User: The target is a SUKH-3 domain containing protein from Actinomycetes.

Target sequence: MSGYDDASRQQKLLDAFPGASRVDVGSASVDHVSRLYELAGYEVGAELRGFLEEYRECSILWMYREMEDGVRIDAERALSFYPGNIRVFSQRVGRPLIPIGSAFETEEVVLIASDGDVFLAGDPGIQYVGNGFKQSMQAMISGNWDKTFF

Starting minibinder sequence: MSPERKERVRRAREEARPVVRRIVEEAGAEGSADEVVRRLIAELVAIIRSGDRDRAAGFALAMVDEYRARGGNESYRKMYLVGYVYADRLSD

Predicted structure:
Amino acid sequence: MSGYDDASRQQKLLDAFPGASRVDVGSASVDHVSRLYELAGYEVGAELRGFLEEYRECSILWMYREMEDGVRIDAERALSFYPGNIRVFSQRVGRPLIPIGSAFETEEVVLIASDGDVFLAGDPGIQYVGNGFKQSMQAMISGNWDKTFF
Amino acid sequence: MSPERKERVRRAREEARPVVRRIVEEAGAEGSADEVVRRLIAELVAIIRSGDRDRAAGFALAMVDEYRARGGNESYRKMYLVGYVYADRLSD
């Protein structure tokens, strides 16, 4: 069951992101990942659960100029970012943010708000990517997004 | 990017090349390629936090230049990616 579902998820993600050169999916269940978020103190509502059903554990990579780079959605890695920094980022944005993964060799944290807004955050600051994870990934792959730090 | 900003970034890139080279030589003599990259990122972040976006973009592009000057050594591929990712992110 899980191996067949993993192959199906991989193909759906490849279809959703035609600019990607590689998509990898993990085998963790939605329930397992949801428990990781709950143990870390996050409420897993319908919106977060819906996100996890599609994207809970995957890497979406594309040719960034001449080399492959991209985004990794991974709860264990996302939840390993220092919680104090996540709170500072949330305060700066003015809304609660949930870490969902990391991006690029710069290893920035990918953050999502309850309304689907996606941010990249790290030592240089915060950048707003877009509304909705699919649309934000498409924007990053195309390079067409506002890269202002705030 | 305006032509004026492109020229400022070009000058900053030229000025950054010897600084990047020195960091790579010093850190590379003492440690791994990962340590070199961590030192370069720390310097770049400091420039970004100073508010000088043109100097920061120039420094990031100088990291790409140094990667290429070393013949694209695979141990330093992270310099290429980090340099270009940040340079593109600083272009707005």

Expert: All structures and binding effects discussed here are predicted by computation, not measured in a laboratory.

User: How does Y84Q in the binder change affinity for the target?

Expert: It probably raises it. Position 84 lies on the binder's fourth helix, where tyrosine rests against the target's Arg65. The smaller glutamine keeps that contact, and elsewhere binder Arg53 comes to touch target Phe149. These small differences do not clearly explain the gain. The Gln84 design becomes the template, the best design so far, on which further substitutions are made.

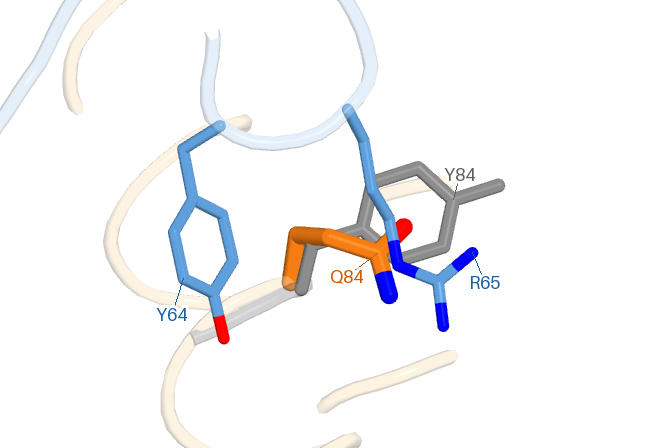
Y84Q beside target Tyr64 and Arg65, with the old side chain in gray, the new one in orange and target residues in blue. Throughout, dashed lines are the polar contacts of just the one model drawn; the text counts only contacts that most of the models share.

User: Can you tell me whether L81Y damages the interface?

Expert: Yes, binding likely suffers. Leu81, also on helix 4, nestles among the target's Met67, Asp69 and Glu105. Tyrosine keeps Met67 and Glu105 but loses Asp69, and the binder shifts on the target. Some new contacts form, but binder Arg49 loses its salt bridge to target Asp123, and binder Tyr67 leaves Met67. The ring may be too bulky for this spot. The template keeps Leu81.

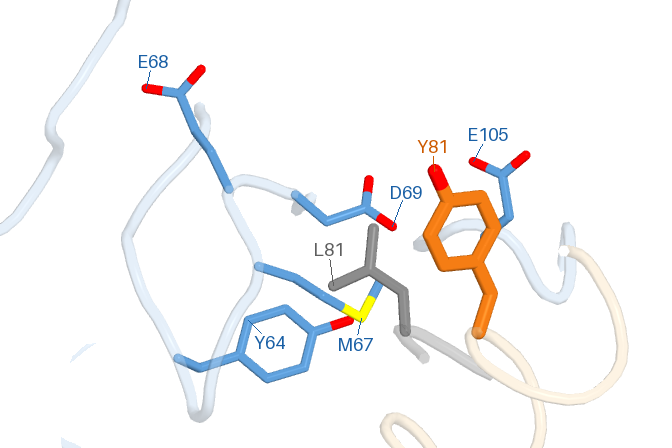
L81Y with target Met67, Asp69 and Glu105.

User: Is binding lower or higher after V85R and R89Y together?

Expert: Higher, by prediction. On helix 4, Val85 touches the target's Tyr64, Phe104 and Thr106. Arginine preserves those contacts while adding a salt bridge to target Asp69 and a backbone hydrogen bond with Tyr64. Binder Gln84 also gains a backbone hydrogen bond with Tyr64.

One turn along, Arg89 pairs with target Glu108, hydrogen-bonds to Gln127 and lies against Trp145 and Phe149. Tyrosine hydrogen-bonds to Glu108 instead and contacts all of these residues, plus Lys147. Both new side chains combine a nonpolar surface with a polar tip, which plausibly suits this aromatic and acidic patch, but the round cannot divide the credit. Both enter the template.

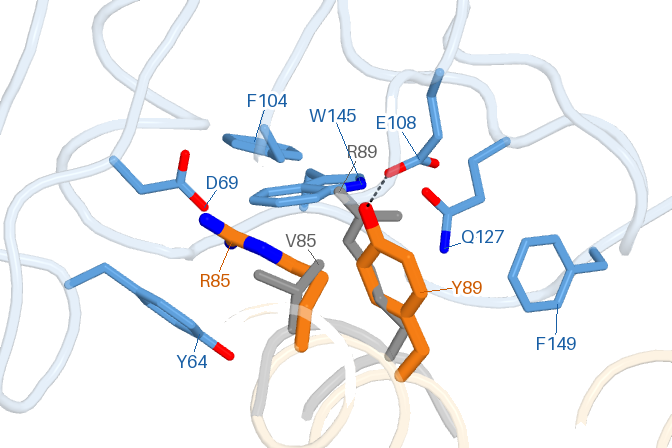
V85R and R89Y with target Tyr64, Asp69, Phe104, Glu108, Trp145 and Phe149.

User: Choose one label for R85Y: beneficial, detrimental, or neutral.

Expert: Detrimental, with a large predicted loss. Tyrosine still meets the target's Tyr64, Phe104 and Thr106, but gives up the Asp69 salt bridge and the backbone bond to Tyr64. It hydrogen-bonds to target Glu108 and Gln127, while binder Tyr89 loses its hold on Glu108. The new ring thus seems to take a neighbor's partner while abandoning arginine's own. Arg85 stays.

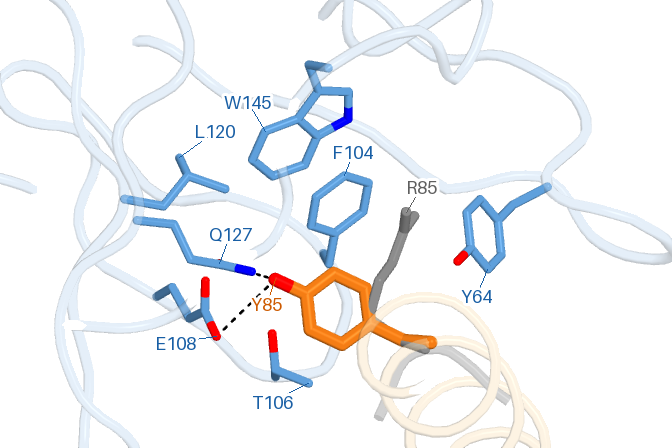
R85Y with target Tyr64, Phe104, Thr106, Glu108 and Gln127.

User: If you tried D88E with Y89I, what outcome would you anticipate?

Expert: A decline in predicted binding. Asp88, late in helix 4, hydrogen-bonds to target Tyr64 and pairs with Arg65. Glutamate does both and also reaches target Lys147. Isoleucine at 89 touches only target Pro124 and Phe149, giving up tyrosine's bond to Glu108. Binder Gln84 also parts from Tyr64, and binder Lys78 from target Glu107. Either substitution could be responsible on this evidence, and neither is kept.

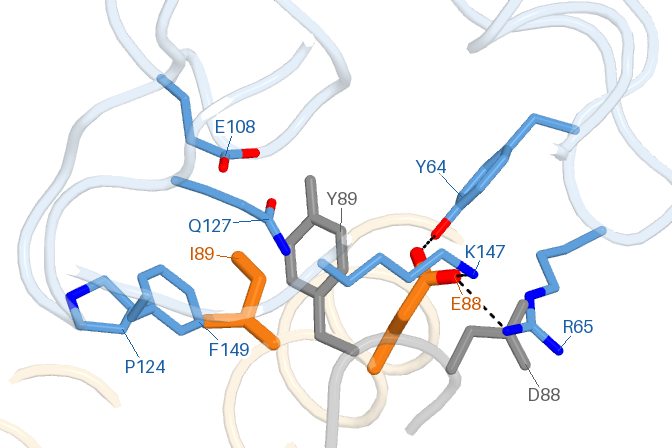
D88E and Y89I with target Tyr64, Arg65, Glu108, Pro124, Lys147 and Phe149.

User: Is the binder improved by R85L with D88E?

Expert: It appears not; modelled binding worsens sharply. Leucine covers the target's Tyr64, Phe104 and Thr106 as arginine does, but has no charge to offer Asp69. Glu88 keeps the hydrogen bond to Tyr64 and trades the salt bridge with target Arg65 for one with Lys147. Losing the original charge pairs may be the cost, though the two substitutions are not separated here. The template is unchanged.

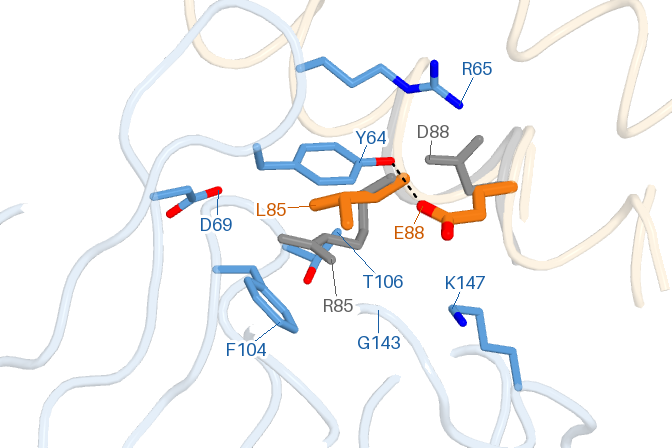
R85L and D88E with target Tyr64, Arg65, Asp69, Phe104 and Lys147.

User: How does R85L alone change affinity?

Expert: It probably lowers it a great deal. Leucine again sits against target Tyr64, Phe104 and Thr106, but the Asp69 salt bridge disappears, as do the backbone hydrogen bonds linking binder positions 84 and 85 to Tyr64. With only one residue changed, this round suggests that nonpolar contact at 85 cannot replace the polar links that come with arginine. The template retains Arg85.

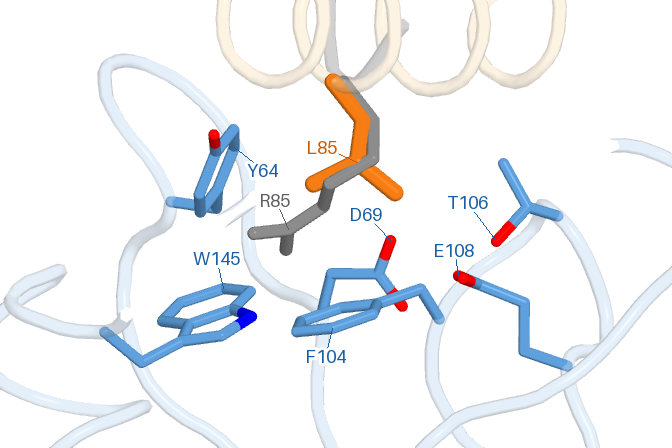
R85L with target Tyr64, Asp69, Phe104 and Thr106.

User: Would L81F damage the interface?

Expert: Yes, binding likely suffers badly. Like tyrosine, phenylalanine keeps leucine's contacts with target Met67 and Glu105 but misses Asp69. The binder's Tyr67 and Arg77 both come away from Met67, and Arg77 loses its hydrogen bond to the backbone of target Glu68. Both aromatic residues fare worse, which points to the ring's size or shape more than to tyrosine's hydroxyl. Leu81 remains.

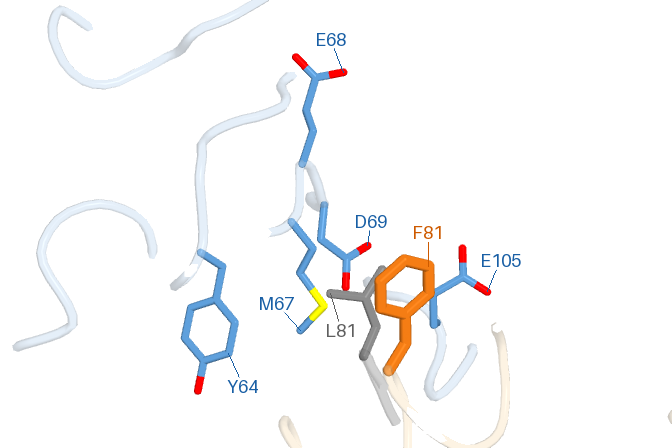
L81F with target Met67, Glu68, Asp69 and Glu105.

User: Is binding lower or higher after R68P and Y80W?

Expert: Neither; it is predicted to be essentially the same. Arg68 on the binder's third helix forms a salt bridge with target Glu66, whereas proline makes no lasting contact with the target. On helix 4, Tyr80 lies along target Glu66 and Met67, and the larger tryptophan extends to Arg65 too. The salt bridge may matter little, or the wider ring may offset its loss. Neither substitution is carried forward.

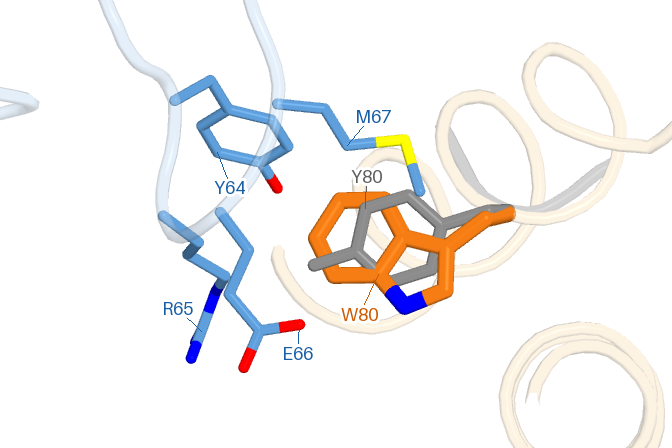
Y80W with target Arg65, Glu66 and Met67.

User: Which label fits Y80W with Y89V: beneficial, detrimental, or neutral?

Expert: Neutral, according to the prediction. Trp80 again adds contact with target Arg65. Valine at 89 keeps target Gln127 and Phe149 and picks up Pro124, but loses Glu108, Trp145 and Lys147. Binder Arg85 now pairs with Glu108, while binder Arg77 and Lys78 lose their salt bridges to target Glu105 and Glu107. Gains and losses may balance, so tyrosine at 89 seems replaceable, at least alongside Trp80. The template stays as it is.

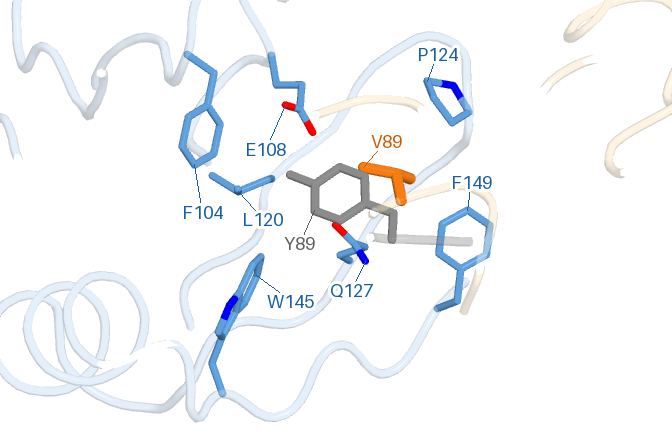
Y89V with target Glu108, Pro124, Gln127, Trp145 and Phe149.

User: What would you anticipate from Q84F together with R85V?

Expert: A steep decline in computed binding. Phenylalanine at 84 touches target Arg65 but lacks glutamine's contact and backbone bond with Tyr64. Valine, the starting residue at 85, keeps target Tyr64, Phe104 and Thr106 without the backbone bond or the Asp69 salt bridge. The resemblance to R85L makes the loss of arginine a likely cause, although Phe84 may contribute. Both are set aside.

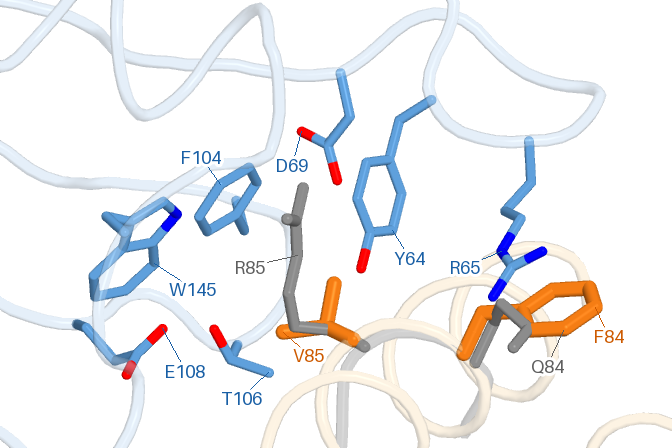
Q84F and R85V with target Tyr64, Arg65, Asp69, Phe104 and Thr106.

User: Is the binder improved by R49A and Q84H?

Expert: It appears not; predicted binding hardly changes. In the template, Arg49 on helix 2 only grazes target Asp123, so little seems lost when alanine falls out of reach. Histidine at 84 reproduces glutamine's contacts with target Tyr64 and Arg65, including the backbone hydrogen bond. The salt bridge from binder Arg68 to target Glu66 disappears, again with no evident net cost. The template keeps Arg49 and Gln84.

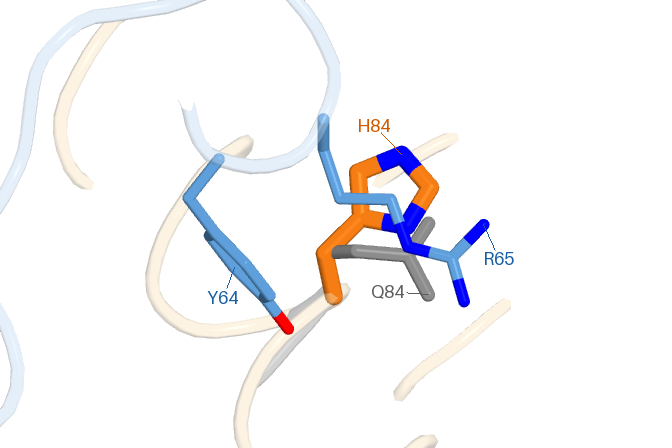
Q84H with target Tyr64 and Arg65.

User: How do K78Q and Y89R change affinity?

Expert: They probably lower it greatly. Lys78, early in helix 4, leans on target Glu105 and pairs with Glu107, while neutral glutamine merely brushes Glu105. Arginine at 89 forms a salt bridge with target Glu108 and still meets Gln127 and Phe149, but loses tyrosine's contacts with Trp145 and Lys147. Removing a positive charge beside an acidic stretch could hurt, as could removing the ring, and this round cannot tell them apart. Neither is adopted.

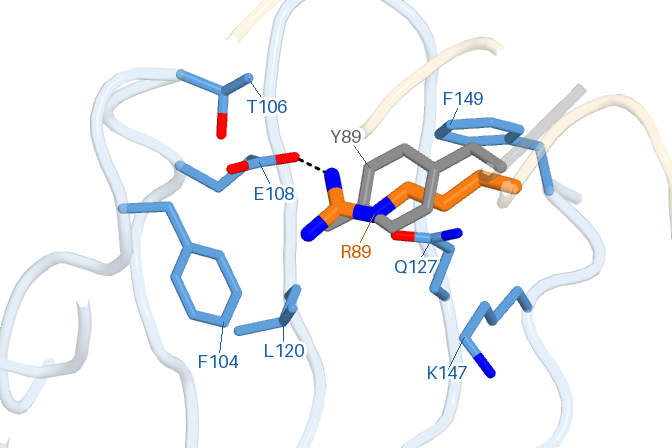
Y89R with target Glu108, Gln127, Lys147 and Phe149.

User: Can you tell me whether Q84Y damages the interface?

Expert: No, binding likely holds. Restoring the starting tyrosine preserves glutamine's contacts with target Tyr64 and Arg65, along with the backbone hydrogen bond. Glutamine's advantage in the first round therefore seems to depend on its surroundings: with Arg85 and Tyr89 present, the side chain at 84 may matter less. Gln84 stays in the template.

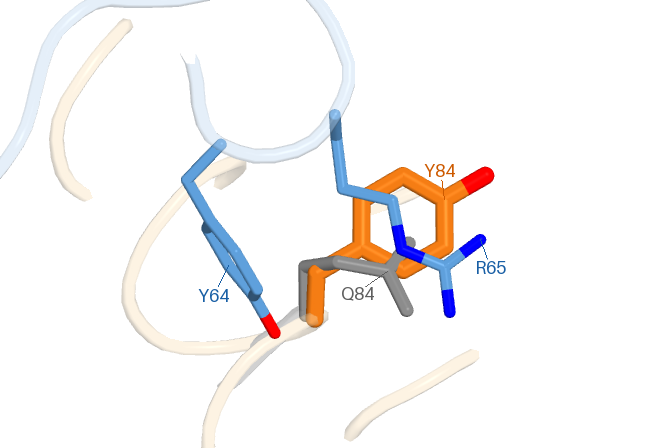
Q84Y with target Tyr64 and Arg65.

User: Is binding lower or higher after D88E alone?

Expert: Much lower, by prediction. Glutamate retains aspartate's links to target Tyr64 and Arg65 and adds a salt bridge to Lys147, while binder Arg85 gains links to target Glu108 and Gln127. However, binder Gln84 separates from Tyr64, and binder Lys78 loses target Glu107. The longer side chain may alter how the helix sits, though the contacts do not readily explain so large a drop. The milder decline with D88E and Y89I together suggests that isoleucine is not the main problem in that pair. Asp88 is kept.

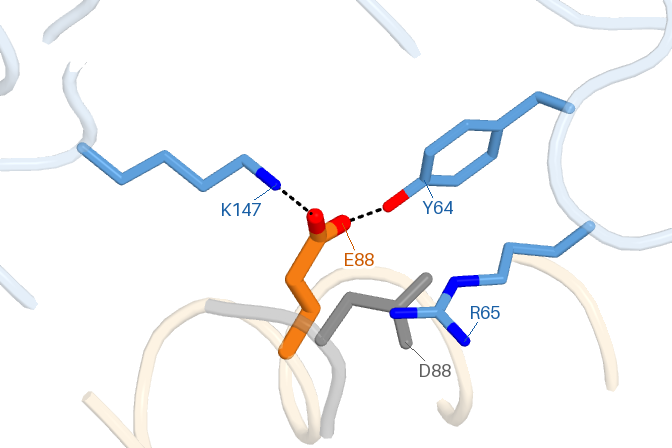
D88E with target Tyr64, Arg65 and Lys147.

User: Which design is best overall?

Expert: The template from the third round, carrying Y84Q, V85R and R89Y. It is predicted to bind better than the starting design, and its interface is modelled with confidence.

Final sequence: MSPERKERVRRAREEARPVVRRIVEEAGAEGSADEVVRRLIAELVAIIRSGDRDRAAGFALAMVDEYRARGGNESYRKMYLVGQRYADYLSD

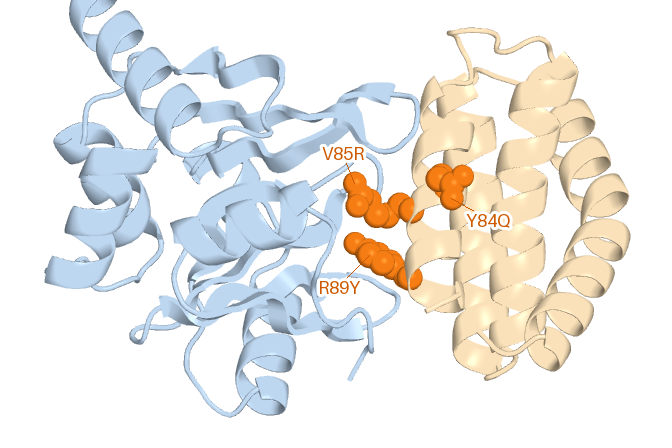
The whole final complex, with the target in pale blue, the binder in pale orange and side chains that differ from the start as orange spheres.

User: What does this target want from a binder?

Expert: The predictions favor an interface carried by helix 4, with the clearest preferences at binder positions 81, 85 and 88. Position 81 suits leucine, which fits among target Met67, Asp69 and Glu105. Position 85 suits arginine, which lies against target Tyr64, Phe104 and Thr106 while pairing with Asp69. Position 88 suits the short acid aspartate, linked to target Tyr64 and Arg65.

Binder Tyr89 covers the target patch around Glu108, Trp145 and Phe149, although valine is tolerated alongside Trp80. Binder Lys78, facing target Glu107, seems worth keeping, but it is never changed alone. There is more freedom at binder position 84, where glutamine, histidine and tyrosine fare similarly in the final setting, and apparently at 49, 68 and 80.

The predictions argue against aromatic rings at 81, tyrosine or purely nonpolar residues at 85, glutamate at 88, and K78Q combined with Y89R. They favor side chains whose length and shape preserve their neighbors' contacts, since even a conservative substitution that adds a salt bridge can weaken modelled binding.